# Tuning a nanobody against a Spo0A C-terminal domain protein

The starting design is a nanobody that sits on a largely helical face of its target, a sporulation initiation factor Spo0A C-terminal domain-containing protein from Fournierella sp.

Target: MNIEREIFEELNRLGVPANLRGRDYIETAIELLMNVPGMGQQITRKLYPSVAKQYDTTPNRAERAIRHAVEVSWERGDPDTLRAYFGHTVRPTIKPTNSEYLCMVARRLAMRIDEGEG

Starting design: QVQLQESGGGLEQAGDSLRLSCAASGLPVSNYAMGWFRQAPGKEREFVAYILRGDGITYYTNSVKGRFTISRDNAKNTVYLQMNSLKPEDTAVYYCARAKPGRVGRSESYYDYWGQGTQVTVSS

In silico complex, binder last:
């Protein structure tokens, strides 16, 4: 299974436009979360700096671009897909934080890939 | 012009260690994520390891975890793959690759420059 393709397709279903700067950052963030133990526990201290370094930008700019993309996703994404990812939270009608969004998507993709690979 | 040249391959016995080198020219290896892939006879090329730009966070495919170590020496503009506890299953041509700017991942599609490869053969 092609992990890059899986991430791409799910972000399309979630309504993250391919032309946003934050789209690339989210793709990289999800890969880091899936591959590096403990990354999800230290988003500000580890994840944003790592994403920022890969794109020669700052952690603050990476966070803001991701936040914008999450806002667009929440407003425009397929309602059934959004409900599948976030409908079981304590506050399912409230936009998730960057951390909640990224970690949930990464976890769901990791589970699907593990099942597909056996 | 970017060029990657692998070296250090050879014939080894199971349990031996070997270090591969990837000398880069035309790019500072410190500015990109770098990866190692391998291709066994009759198989598709598969991901082995990558090392991120900057902090040097690493990731390894499960079959080499704990045995292989990817590293980078910025002063020599060189990426290494230290391979310990070699197994016959590690027999392959090993390729060094540079990730596209800003990208990181296990898929070949994340990488835009590739070396010619170096043969590693492990006999039992």
């Amino acid at each position: 299974m092609n992990i890059e393709r899986e991430i791409f397709e799910e972000l399309n279903r979630l309504g993250v436009p391919a032309n946003l700067r934050g789209r690339d950052y989210i793709e990289t963030a999800i890969e880091l979360l899936m591959n590096v133990p403990g990354m999800g526990q230290q988003i500000t201290r580890k994840l944003y700096p790592s994403v920022a370094k890969q794109y020669d930008t700052t952690p603050n700019r990476a966070e803001r671009a991701i936040r914008h993309a999450v806002e667009v996703s929440w407003e425009r994404g397929d309602p059934d897909t959004l409900r599948a990812y976030f409908g079981h939270t304590v506050r399912p009608t409230i936009k998730p934080t960057n951390s909640e969004y990224l970690c949930m998507v990464a976890r769901r993709l990791a589970m699907r890939i593990d099942e597909g690979e056996g | 012009q970017v060029q990657l040249q692998e070296s250090g391959g050879g014939l080894e016995q199971a349990g031996d260690s070997l270090r591969l080198s990837c000398a880069a020219s035309g790019l500072p290896v410190s500015n990109y994520a770098m990866g190692w892939f391998r291709q066994a006879p009759g198989k598709e090329r598969e991901f082995v390891a990558y090392i991120l730009r900057g902090d040097g966070i690493t990731y390894y495919t499960n079959s080499v975890k704990g045995r292989f170590t990817i590293s980078r020496d910025n002063a020599k503009n060189t990426v290494y793959l230290q391979m310990n506890s070699l197994k016959p299953e590690d027999t392959a041509v090993y390729y060094c690759a540079r990730a596209k700017p800003g990208r990181v991942g296990r898929s070949e599609s994340y990488y835009d420059y590739w070396g010619q490869g170096t043969q590693v053969t492990v006999s039992s």

Numbering runs sequentially along each chain, without an antibody scheme. All structures and outcomes here come from computer prediction, not measurement.

In the nanobody's CDR2 loop, L52, I57 and Y59 rest against target L32, V36 and N35 respectively, while R53 forms a salt bridge with target D56. In CDR3, R103 pairs with target E4 and E27, and S109 and Y110 hydrogen-bond to target E4 and E31. Mutations always refer to the nanobody.

## D55→Q and S107→L

Where does this candidate land relative to the starting design?

Prediction: Far below it. In the starting design, CDR2's D55 only grazes target S50, and CDR3's S107 grazes target N2 and E4. The candidate has no reliable pose, a loss these light contacts do not explain.

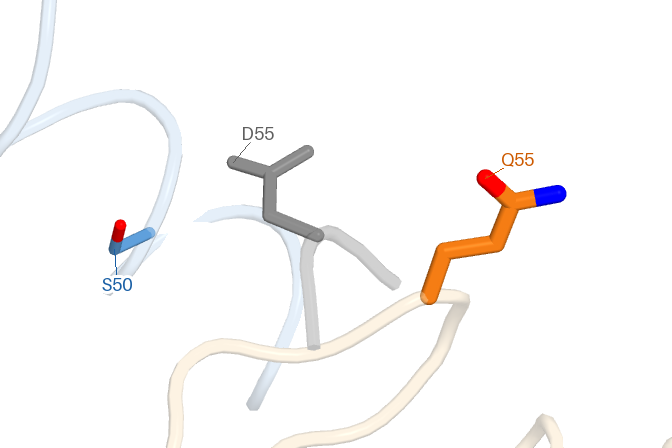
D55→Q laid onto the earlier design's pose near target S50, with the old side chain gray, the new one orange and target residues blue. In every panel, a dashed line is a polar contact in that particular model; some don't hold up in repeat predictions, and the text doesn't count them.

## D55→V and Y59→M

Do these mutations make a better binder?

Prediction: No, a far worse one. The model cannot place it with confidence. Methionine lacks the ring Y59 lays against target N35, but the loss of charge at position 55 could also be responsible.

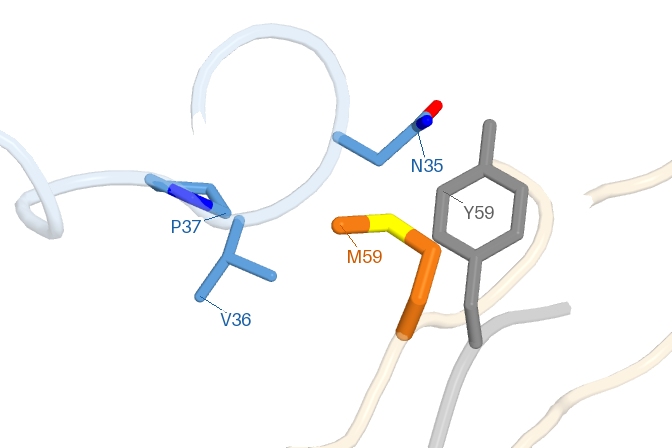
Y59→M with target N35, V36 and P37.

## G56→D and K100→R

Should this candidate be considered a gain-of-binding variant?

Prediction: Yes, it gains binding. Neither position 56 in CDR2 nor 100 in CDR3 touches the target steadily, before or after, and nanobody S109 and Y110 lose their hydrogen bonds to target E4 and E31. The contacts leave the gain unexplained. Both mutations carry forward.

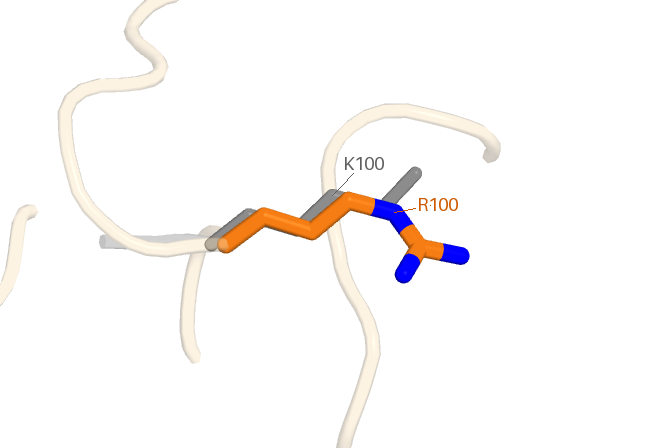
K100→R, with no target residue close enough to draw.

## L52→F and I57→T

Does this pair compromise binding?

Prediction: Yes, severely. In the best design so far, nanobody L52 nestles against target L32 and Q54, and I57 against target V36. With the mutations, no dependable pose emerges. Phenylalanine may be too bulky, or threonine too polar for a valine partner.

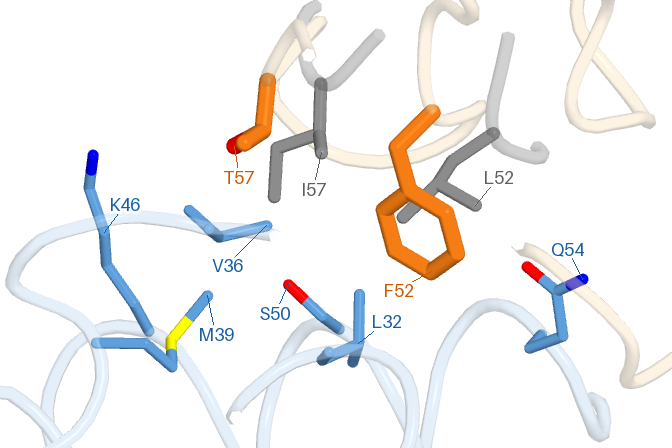
L52→F and I57→T with target L32, V36, M39, K46, S50 and Q54.

## L52→F and I57→G

Where does this candidate land relative to the best design so far?

Prediction: Far below it, with its placement uncertain. Glycine removes the side chain that meets target V36. Since both I57 candidates also carry L52→F, the phenylalanine alone could account for both losses.

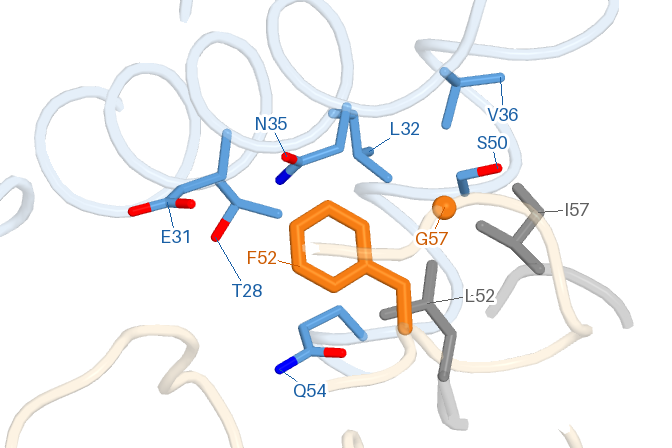
L52→F and I57→G with target T28, E31, L32, N35, V36, S50 and Q54.

## D55→M and Y110→K

Do these mutations improve the binder?

Prediction: No, they make it much worse. In the best design so far, nanobody D55 hydrogen-bonds to target S50 and leans on target K53, while Y110 lies against target E4. Lysine might seem a match for that glutamate, yet the pair yields no trustworthy pose.

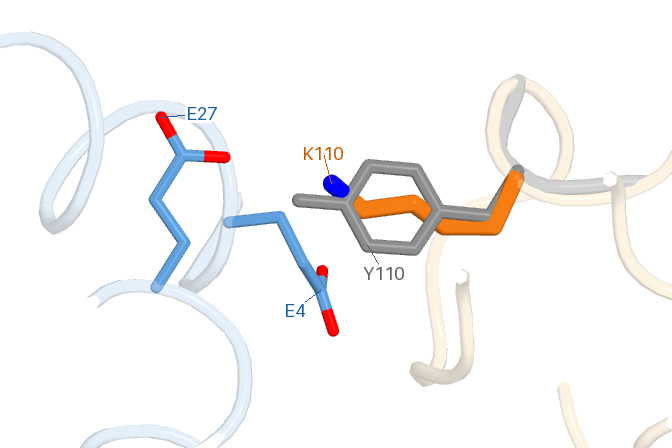
Y110→K laid onto the earlier design's pose, with target E4 and E27.

## G54→W and R103→A

Does this candidate count as a gain in binding?

Prediction: No, it loses heavily and has no settled pose. Alanine cannot make the salt bridges that nanobody R103 now forms with target D24 and E27. Tryptophan may also crowd CDR2, where G54 just brushes target K53.

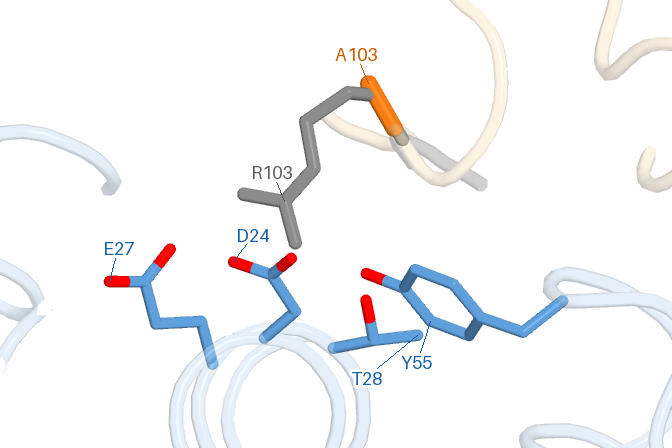
R103→A laid onto the earlier design's pose, with target D24, E27, T28 and Y55.

## D55→L and S107→Y

Is binding compromised by this pair?

Prediction: Yes, it is weaker. Nanobody L55 still touches target S50 and K53, but loses aspartate's hydrogen bond to S50. Y107 rests on target I3, giving up serine's contact and backbone hydrogen bond with target E4. Nonpolar packing seems a poor trade for these polar contacts.

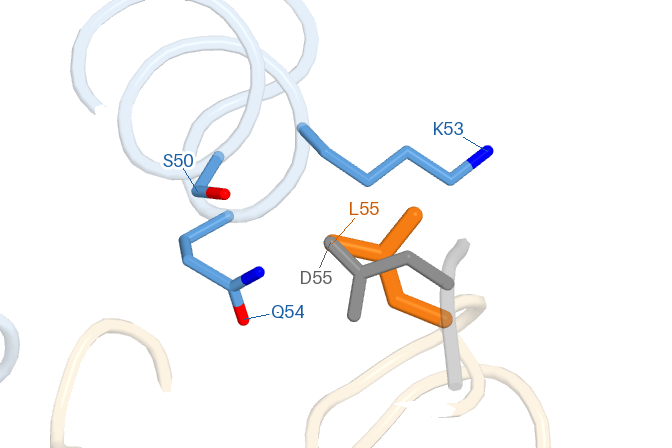
D55→L with target S50, K53 and Q54.

## L52→V and R103→H

How does this candidate compare with the best design so far?

Prediction: It falls far below, without a reliable pose. Valine shortens the side chain reaching target L32 and Q54. Histidine, shorter than arginine and mostly uncharged, is probably a poor partner for target D24 and E27.

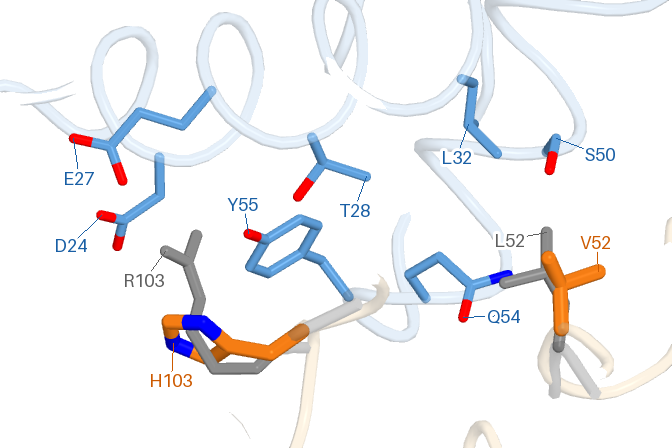
R103→H and L52→V with target D24, E27, T28, L32, S50, Q54 and Y55.

## G54→R and G102→L

Is this candidate a better binder?

Prediction: No, a far worse one that the model cannot dock confidently. The backbone of CDR3's G102 hydrogen-bonds to target T28, Q54 and Y55, a close approach that leucine may obstruct. Arginine at position 54 could also repel target K53.

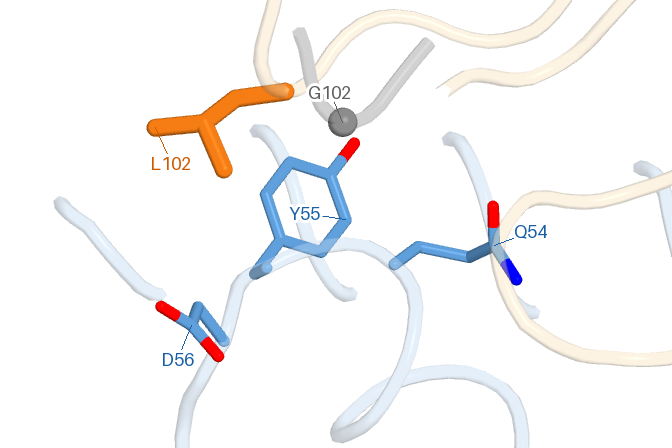
G102→L with target Q54, Y55 and D56.

## Y50→E and G105→T

Should these mutations be considered a binding gain?

Prediction: No, they bring a large loss and an uncertain pose. CDR2's Y50 hydrogen-bonds to target N35, which the shorter glutamate may not reach. Threonine adds bulk in CDR3, where G105 skims target E4 and E31.

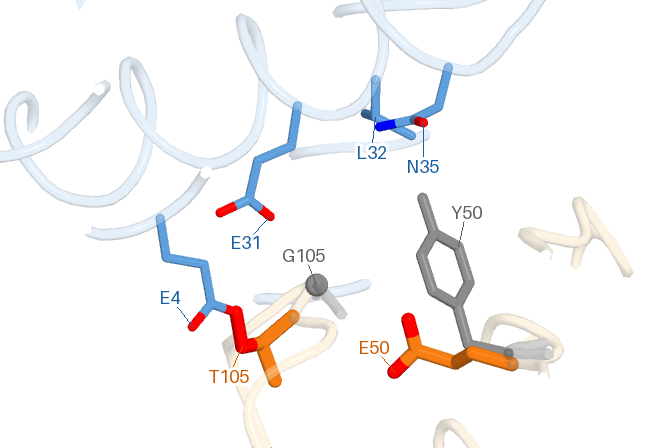
G105→T and Y50→E with target E4, E31, L32 and N35.

## L52→R and G105→A

Does binding suffer with this pair?

Prediction: Yes, badly, and no convincing pose remains. Arginine replaces the leucine beside nonpolar target L32 with a charged group. Alternatively, position 105 may lack room even for alanine's methyl.

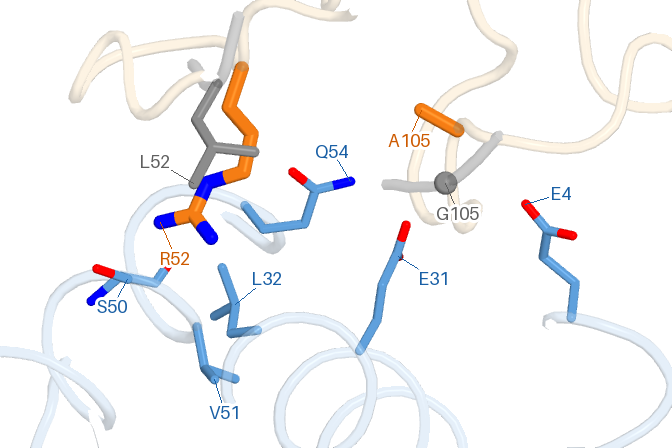
L52→R and G105→A with target E4, E31, L32, S50, V51 and Q54.

## Y59→D and R103→F

Where does this candidate stand against the best design so far?

Prediction: Far below it, with no dependable placement. Aspartate removes the ring that meets target N35, and phenylalanine offers no charge to target D24 and E27. All three R103 replacements give up a firm positive charge, though each comes with a second mutation.

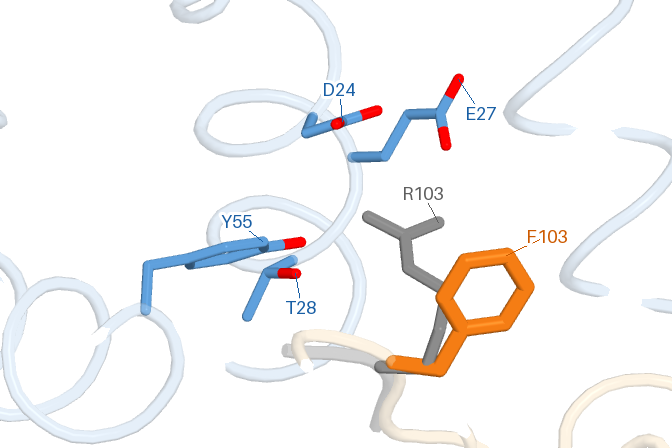
R103→F laid onto the earlier design's pose, with target D24, E27, T28 and Y55.

## V29→L and R106→T

Do these mutations make a better binder?

Prediction: Yes, they do. Position 29 in CDR1 has no steady target contact either way. CDR3's R106 packs against target I3 and hydrogen-bonds to target E4 and N35, whereas threonine only grazes I3 and N35. However, nanobody S107 gains a hydrogen bond to the backbone of target I3, and S109 bonds to target N2 and E4, suggesting that the loop resettles. Both mutations carry forward.

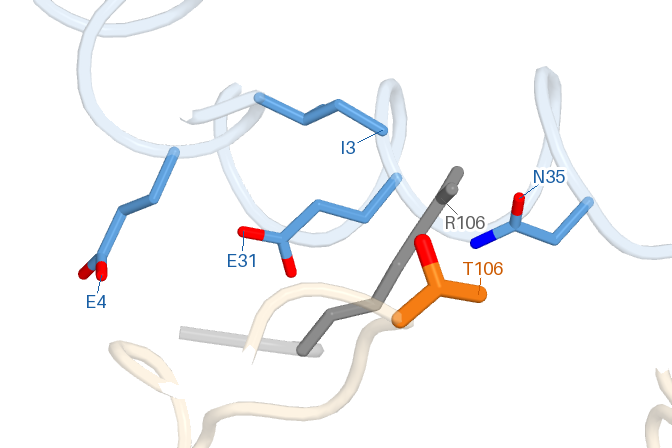
R106→T with target I3, E4, E31 and N35.

## Y59→L and Y110→G

Is this a gain-of-binding variant?

Prediction: No, it loses a great deal and has no reliable pose. Nanobody Y110 now lies across target E4 and E31 and hydrogen-bonds to E31, which glycine's missing side chain rules out. Leucine may also fit target N35 less well than tyrosine.

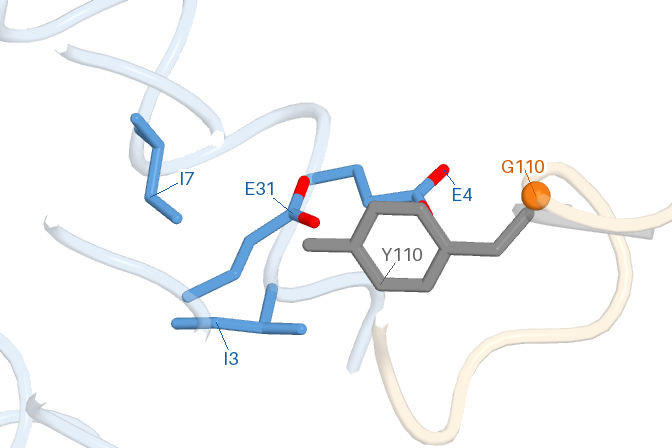
Y110→G with target I3, E4, I7 and E31.

## R53→Y and D55→A

Do these mutations compromise binding?

Prediction: Yes, severely, leaving the pose unresolved. Nanobody R53 hydrogen-bonds to target Q54 and the backbone of target K53, and forms a salt bridge with target D56 that tyrosine cannot make. Alanine also removes the negative charge beside target K53.

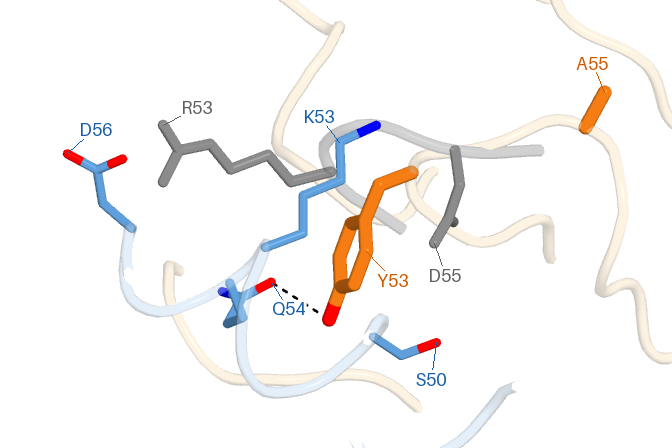
R53→Y and D55→A with target S50, K53, Q54 and D56.

## A33→N and T106→R

Where does this candidate land relative to the best design so far?

Prediction: Above it. In CDR1, A33 only brushes target Q54, while asparagine's amide hydrogen-bonds to it. The restored R106 regains its bond to target N35. Nanobody Y50 gains a bond to that residue's backbone, and R103 adds contacts with target T28 and E31.

These gains apparently outweigh nanobody L52's lost packing and R53's lost backbone bond to target Q54. Both mutations are kept. Since designs improve both when R106 leaves and when it returns, its own contribution is unclear.

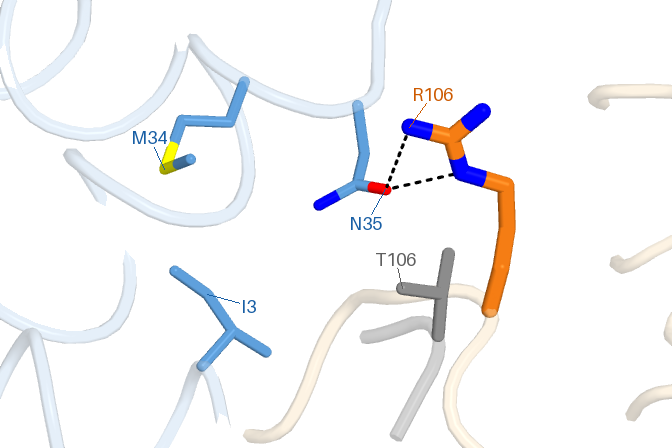
T106→R with target I3, M34 and N35.

## The final design

The best design overall carries V29→L, A33→N, G56→D and K100→R. It is predicted to bind far better than the start, with moderate confidence in its interface.

Final design: QVQLQESGGGLEQAGDSLRLSCAASGLPLSNYNMGWFRQAPGKEREFVAYILRGDDITYYTNSVKGRFTISRDNAKNTVYLQMNSLKPEDTAVYYCARARPGRVGRSESYYDYWGQGTQVTVSS

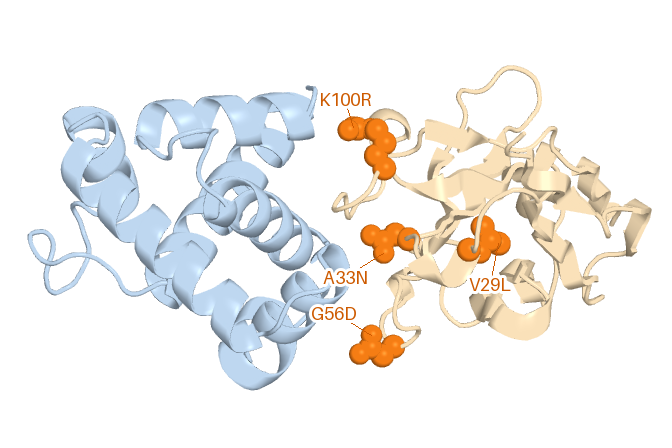
The final complex, with the target pale blue, the nanobody pale orange and side chains that differ from the start as orange spheres.

## What does this target want from a binder?

The predictions favor positive charge facing the target's acidic helices. In the final model, nanobody R103 pairs with target E27 and E31, and R100 with target E4, while Y110 adds a ring and a hydrogen bond. Nearby, nanobody G102 and V104 bond through their backbones to target T28, E31 and N35.

CDR2 supplies complementary charges, with nanobody R53 meeting target D56 and nanobody D56 meeting target K53. Hydrogen-bonding side chains suit the target's amides: nanobody N33 for target Q54, and Y50 and R106 for target N35. Nanobody I57 and Y59 provide nonpolar cover for target V36 and P37.

The predictions disfavor removing the charge from nanobody R53, D55 or R103, replacing L52 or the interface tyrosines, and enlarging G54, G102 or G105. Because every candidate pairs two mutations, these are patterns rather than isolated effects.